Mutational analysis of a minibinder designed against a PTS sugar transporter subunit IIB

The target was subunit IIB of a PTS sugar transporter from an unclassified Ligilactobacillus.

Target sequence: MIKVLAACGSGMGSSMMIRLKIQKILKDMGVDAQVESTSVAEAKSIGKQYDIVVVSEQLTNQFGEMPNTHLVGLKNLMDDAEIKDKITPLIAK

Starting binder sequence: GNLFNVPVEFEPIEVEEGLVIFLKFVLDGELYYLGIEIKKSDEEIQEAIILWMRNGEEYEVTITVPKSMSVEEIIEKALREFIKEINQ

Co-folded model of the target and the binder:
Amino acid sequence: MIKVLAACGSGMGSSMMIRLKIQKILKDMGVDAQVESTSVAEAKSIGKQYDIVVVSEQLTNQFGEMPNTHLVGLKNLMDDAEIKDKITPLIAK
Amino acid sequence: GNLFNVPVEFEPIEVEEGLVIFLKFVLDGELYYLGIEIKKSDEEIQEAIILWMRNGEEYEVTITVPKSMSVEEIIEKALREFIKEINQ
């Protein structure tokens, strides 16, 4: 089971839609994953507990080193093709 | 769904937390993805958060929708607000 944390820069409810988008893509790929979402502020603290942290590309520079975690920056968190292209190599060890 | 003379591909997803509608469409030769989120509420007037991204930046705006409003009506209202936002 792969643990994924999606973080958005907005403190509003946009994290539900990002979580649902990533969950659907991983399910369609046949990946056993737990997808959670949170604020970027919290993700900087807890992200190291996850296998993959997904954020908008503009926010990746706010994260420190997480040696056991892949930090993925997306130009568009809603773009199915971009998400799949960037996550697939991280899953297919 | 064709709204505002723009063909719009949409997918509503209802979950315990509320309703999310994903939109995909081309406007002026550019492909856009929009998300509309409405948290579950007992109130008659609900807040809908409209999210989109451009060049790796997140943008959002909030509109109000009556609880009785259909998915298609919500999409139409959201698209009108989105077009206003991108035309500044």

All structures and changes in binding described here came from prediction, not from measurement.

Step 1, N55D, made little difference to the score. In a binder loop, N55 had formed a backbone hydrogen bond to target Q58, whereas the aspartate held no stable contact. Binder L51 also gained packing against target M78. The loop bond appeared dispensable, and the starting design remained the running best.

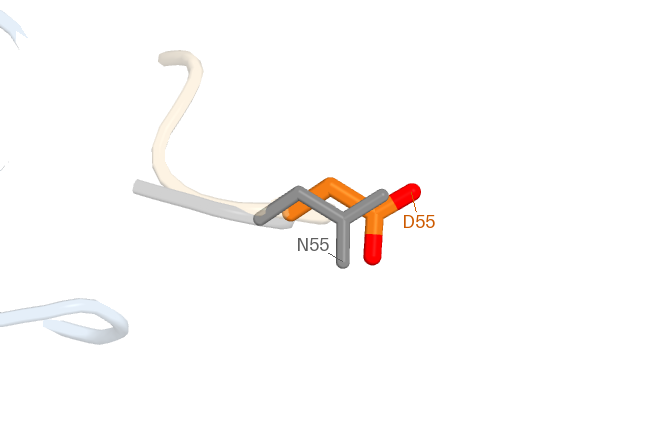
N55D, with no target residue near enough to draw; close-ups show old side chains in gray, new ones in orange and target residues in blue. Each close-up shows one of several predicted models, with close polar atoms joined by dashes; the text follows the consensus of the predictions, so the two can differ.

In step 2, L34F+E60M was neither favored nor disfavored by the calculation. On the binder's third strand, F34 lost the faint contact that leucine had made with target M78. On the fifth, the flexible, nonpolar M60 packed against target S10 and M12, which glutamate had only grazed. The added packing brought no net benefit, and the pair was dropped.

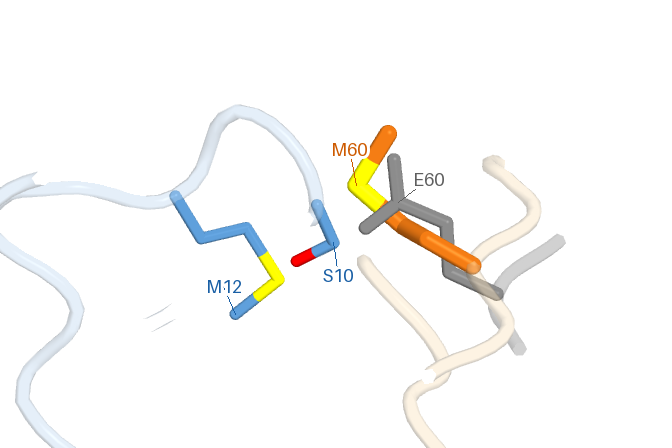
E60M with target S10 and M12.

V20P+F22L, in step 3, was strongly disfavored, and the variant could not be placed on the target with confidence. Both sites lay on the binder's second strand, where V20 had covered target M16, M17 and L20, and F22 had met target M17, K21 and M78. Proline lacks the backbone NH needed for strand pairing, and leucine offers less surface than phenylalanine, so either could have been responsible.

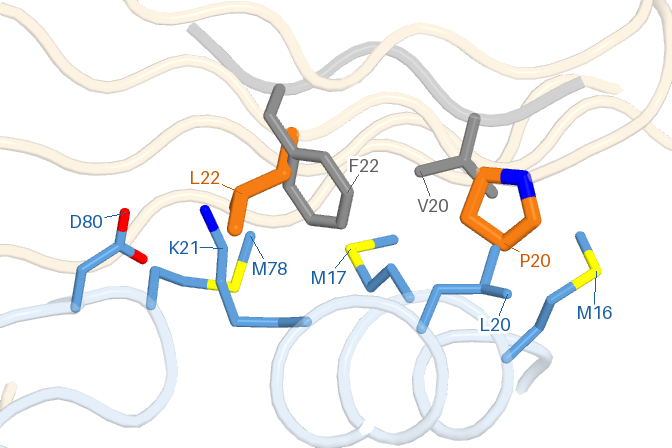
V20P+F22L laid onto the earlier design's pose, with target M16, M17, L20, K21 and M78.

Step 4 introduced N55Q+G56H, which scored level with the running best. The loop gave up its backbone hydrogen bonds to target Q58 and K75, and the larger H56 lay against those residues instead. Binder F22 also lost contact with target M78. Packing may have compensated for the lost bonds, but neither mutation was kept.

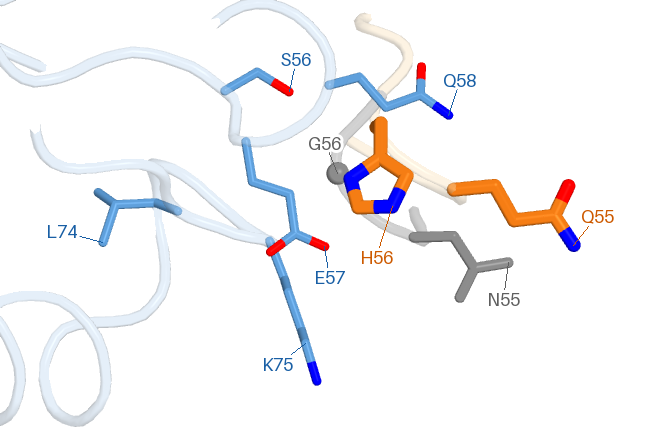
N55Q+G56H near target Q58, L74 and K75.

The calculation was likewise indifferent to V15N+E57P in step 5. The polar N15, on the binder's first strand, drew back from target L20, and P57, on the fifth, hardly reached target Q58. The loop's bonds to target Q58 and K75 disappeared, while binder Y33 gained contact with target N76. These loop bonds again seemed to matter little.

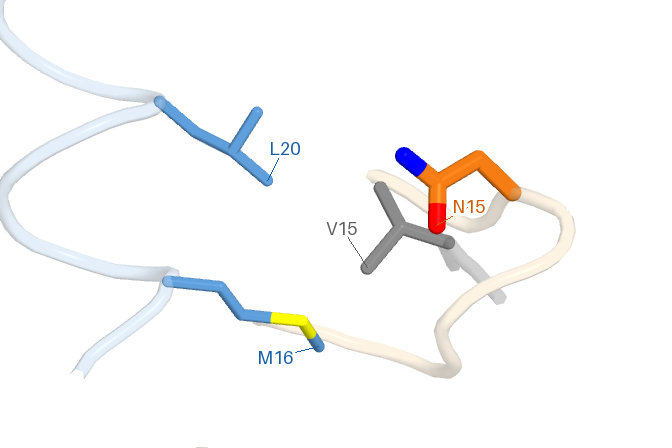
V15N with target M16 and L20.

E30R, in step 6, was expected neither to help nor to hurt. Neither side chain at this third-strand position held a contact with the target, which probably explained why reversing the charge went unnoticed. The starting design was still the running best.

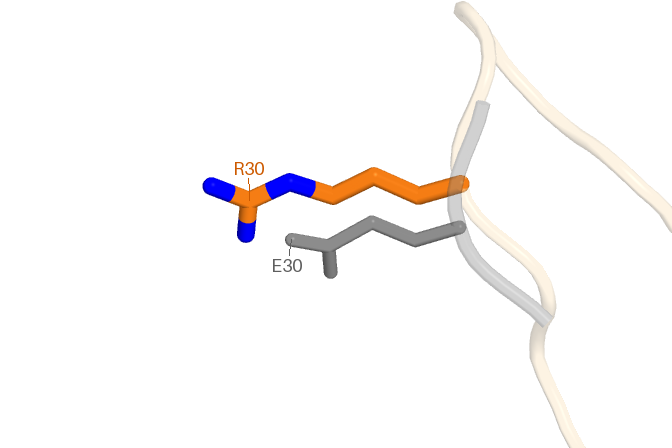
E30R, with no target residue near enough to draw.

In step 7, V15A+V20A+I38V+L51Y was superior by the score and became the running best. On the binder's fourth strand, L51 had packed against target S14 and M17, whereas the tyrosine lay against M17 and M78, both methionines and thus good partners for an aromatic ring. Binder A15 still met target L20, A20 only brushed target M16, M17 and L20, and position 38 stayed out of contact. Binder I13 gained packing on target K24, while G56 lost its bond to target K75. The smaller side chains may have let the sheet settle against the target helix, but no single mutation could be credited.

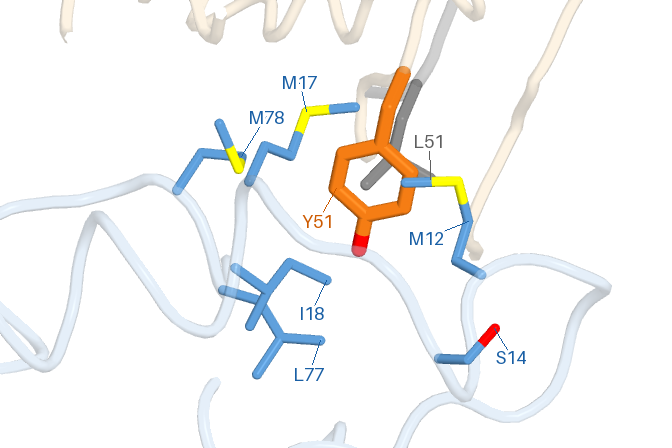
L51Y with target S14, M17, I18 and M78.

Step 8, A15I, was disfavored by the calculation. Isoleucine reached target M16 as well as L20, and binder Y51 and E58 made new contacts. However, binder E17 lost its packing on target M16 and its salt bridge to target R19, and binder E37 left target M17. The extra bulk appeared to displace useful neighboring interactions.

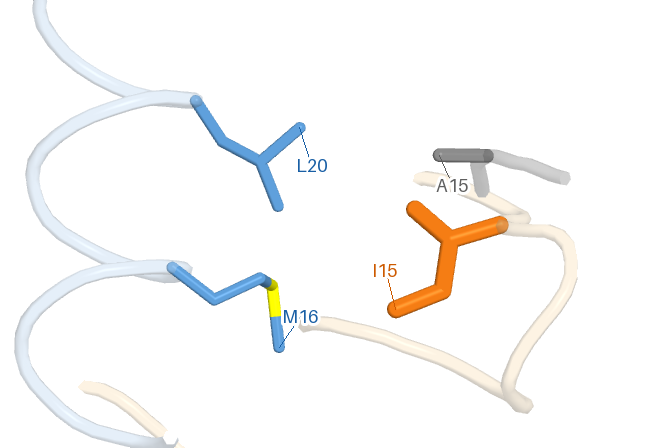
A15I with target M16 and L20.

A15Q, in step 9, was also expected to hurt. Glutamine kept the contact with target L20, but target K24 lost both its salt bridge to binder E11 and its packing with binder I13. New contacts from binder I49 and E57 did not make up the difference. As with isoleucine, a larger residue seemed to unsettle its neighbors, and alanine was retained.

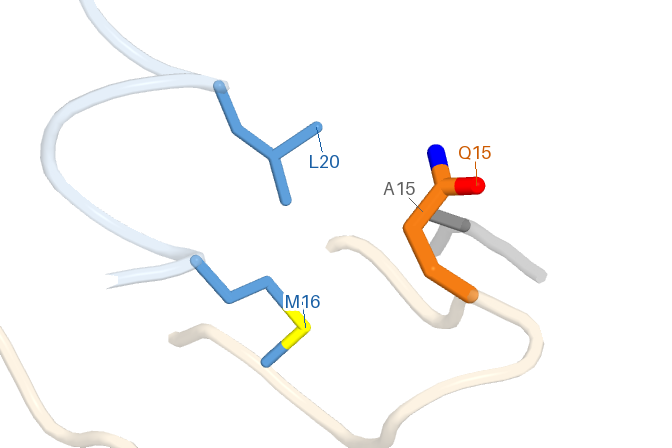
A15Q with target M16 and L20.

Step 10 combined A20Y+K39L+N55V+E58I and was inferior by the score. Binder Y20 covered target M16, M17 and L20, but F22 lost target M78 and E37 lost both M16 and M17, suggesting crowding. On the fifth strand, I58 packed against target C8, S10 and S14 but could not replace the glutamate's hydrogen bond to the target G9 backbone. Binder V55 lost the bond to target Q58, and position 39 made no stable contact either way. The cost could not be divided among the mutations.

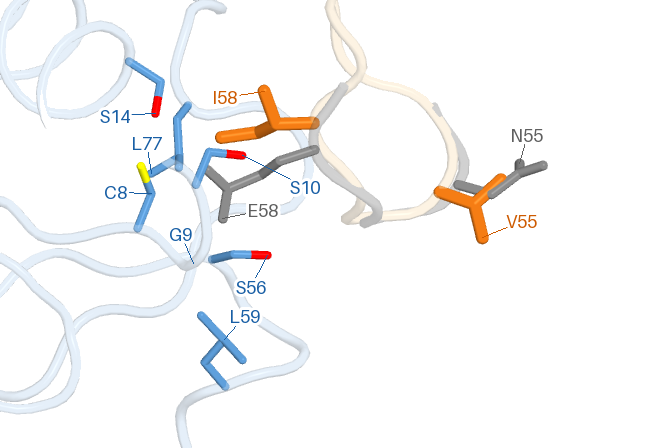
E58I+N55V near target C8, G9, S10 and S14.

The calculation favored P12V+L19I in step 11, and both were carried forward. Binder position 12 had no lasting target contact before or after, and position 19 only skimmed target M16, so the contacts did not explain the gain. Valine and isoleucine are β-branched and suit strands, and replacing proline restores a backbone NH, so the first and second strands may have become more regular.

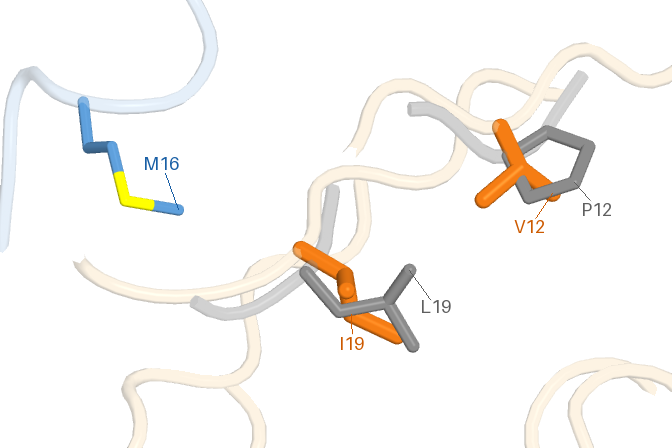
P12V+L19I with target M16.

In step 12, F22Y+E37F left the score essentially unchanged. Binder Y22 kept the packing on target M17, K21 and M78 and added a hydrogen bond to the M17 backbone. Binder F37 still covered target M16 and M17 but lost the glutamate's bond to that same backbone. One bond may have stood in for the other amid small shifts elsewhere, and the pair was not adopted.

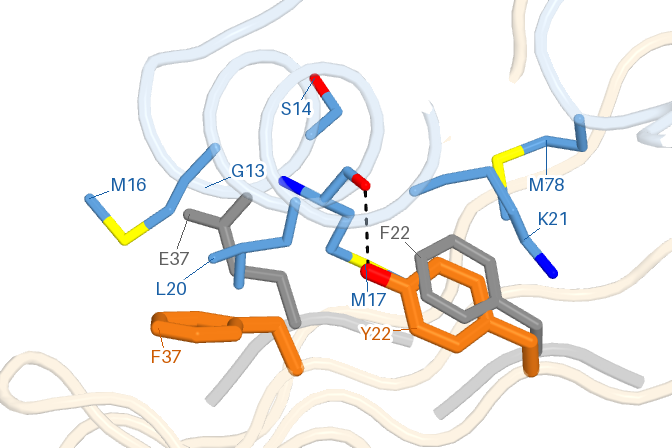
F22Y+E37F with target M16, M17, K21 and M78.

A20L+E60K, in step 13, was expected to hurt severely and yielded no reliable model of the complex. Binder A20 had rested on target M17, while E60 had packed against target M12 and hydrogen-bonded to the target G13 backbone. Leucine may have been too large for the first site, and lysine could not accept a hydrogen bond at the second. Their effects were not separated.

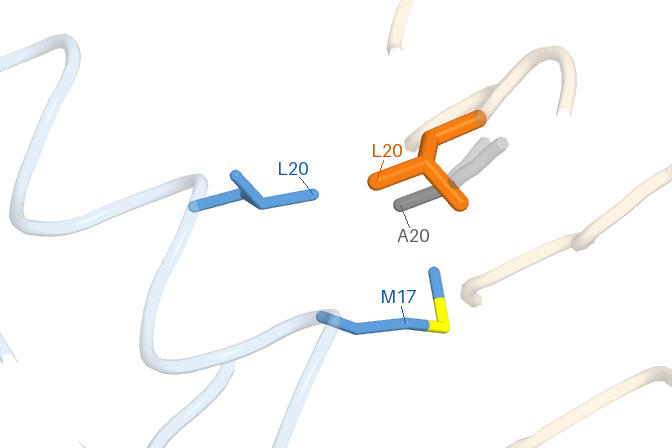
A20L with target M17 and L20.

Step 14, Y33L, was superior by the score and gave a new running best. This third-strand residue packed against target M78 and D79 both before and after the mutation, so the contacts alone did not account for the improvement. A compact, wholly nonpolar side chain may have fitted against the methionine better than the long phenol did.

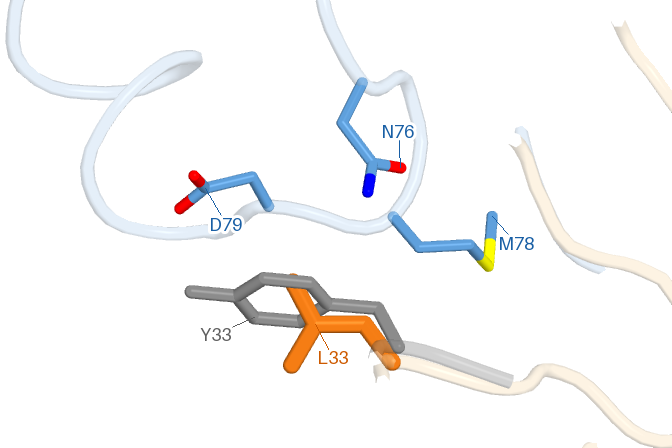
Y33L with target N76, M78 and D79.

In step 15, L33N+Y51L was heavily disfavored by the calculation. Binder N33 kept target M78 but lost D79. Binder Y51 had by then spanned target S14, M17, I18 and M78, and leucine no longer reached I18. Binder E37 also lost its hydrogen bonds to the target M16 and M17 backbone. Both mutations reduced nonpolar surface around target M78, a plausible source of the loss.

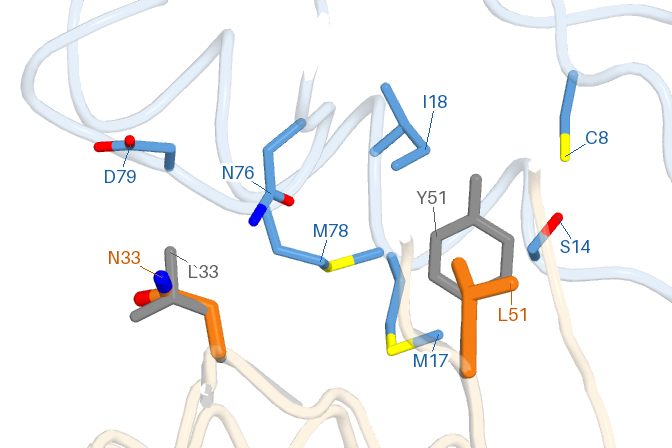
L33N+Y51L with target S14, M17, I18, M78 and D79.

I13A+E58D, in step 16, was far inferior to the running best by the score. Binder A13 kept target L20 but fell short of K24, whose salt bridge with binder E11 also broke. The shorter D58 hydrogen-bonded to target S10 in place of the glutamate's packing on C8 and bond to the G9 backbone. Reach appeared to matter at one or both sites, since the negative charge was preserved.

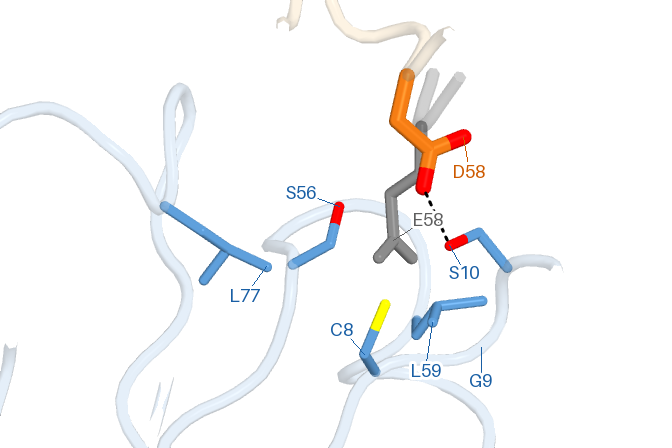
E58D with target C8, G9 and S10.

Step 17 made I19L+F22M+L33A+Y51F, a set expected to hurt considerably. Binder M22 lost target M17, A33 only grazed target N76 and M78, and F51 exchanged target I18 for L77. Position 19 remained marginal, and binder E37 lost its bond to the target M16 backbone. Thinner coverage of target M17 and M78 was a likely cause, although no mutation was isolated.

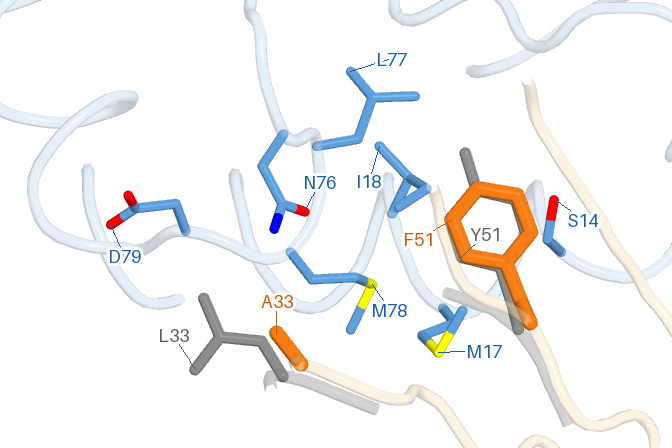
L33A+Y51F with target M17, I18, N76, L77 and M78.

L33N alone, in step 18, was strongly disfavored. Asparagine again kept target M78 and lost D79, and binder N55 lost its bond to target Q58. A polar amide was probably a poor substitute for leucine against the methionine. This mutation could by itself have accounted for a large loss in step 15, leaving the effect of Y51L unresolved.

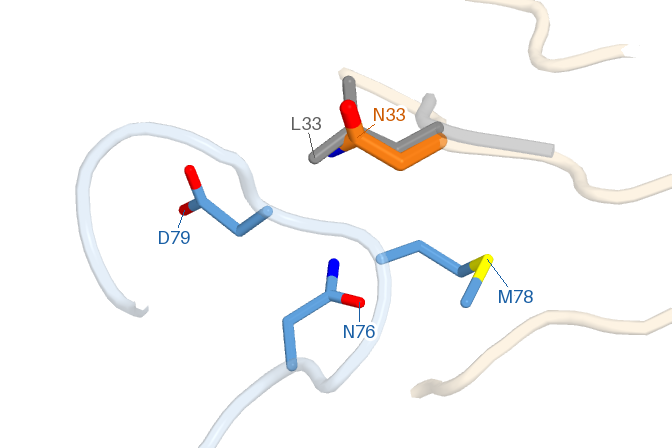
L33N with target N76, M78 and D79.

In step 19, N5E+A15T+I19L+T64E was markedly inferior by the score. Binder positions 5 and 64 stayed out of contact, L19 only brushed target M16, and T15 still met target L20. Although binder Y51 and E58 gained contacts, I13 lost target K24 and E37 lost its bonds to the target M16 and M17 backbone. This resembled the earlier enlargements of A15, but reversing the mutation at position 19 or adding negative charge could also have contributed.

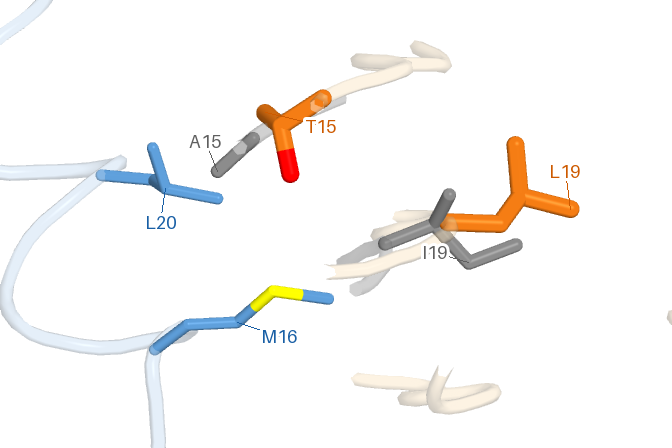
A15T+I19L with target M16 and L20.

The best design overall was that of step 14, carrying P12V+V15A+L19I+V20A+Y33L+I38V+L51Y. It was far superior to the starting design by the score, and its interface was predicted with confidence.

Final binder sequence: GNLFNVPVEFEVIEAEEGIAIFLKFVLDGELYLLGIEVKKSDEEIQEAIIYWMRNGEEYEVTITVPKSMSVEEIIEKALREFIKEINQ

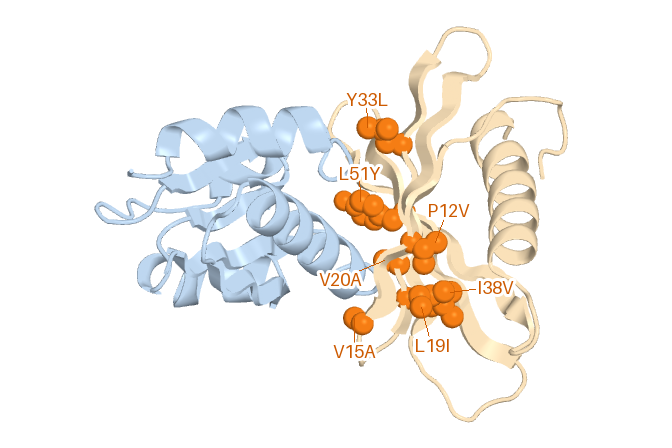
The final complex, with the target in pale blue, the binder in pale orange and side chains that differ from the start as orange spheres.

Overall, the predictions favored a binder sheet that covered target M17 and M78 with nonpolar side chains. Binder F22 and Y51 supplied aromatic rings contacting both, and L33 lay against target M78 and D79. Position 33 gave the clearest evidence, with leucine preferred to tyrosine and greatly preferred to asparagine. Facing the target helix at M16, M17 and L20, the calculation favored small residues. Once alanine occupied binder position 15, every enlargement was disfavored, and proline, leucine and tyrosine at position 20 appeared only in inferior combinations.

Around this core, the best model placed binder I13 against target L20 and K24, and M53 against target N76 and L77. It used glutamates for salt bridges, from binder E11 to target K24 and from E17 to R19, and for hydrogen bonds, from binder E37 to the target M16 and M17 backbone and from E58 and E60 to target G9 and S10. Combinations that shortened E58 or made it nonpolar were disfavored, whereas the binder loop at 55 and 56 was tolerant, and β-branched residues at 12 and 19 were favored as a pair. The predictions argued chiefly against bulk facing the target helix, polar or undersized residues at binder position 33, and added packing that displaced existing polar contacts.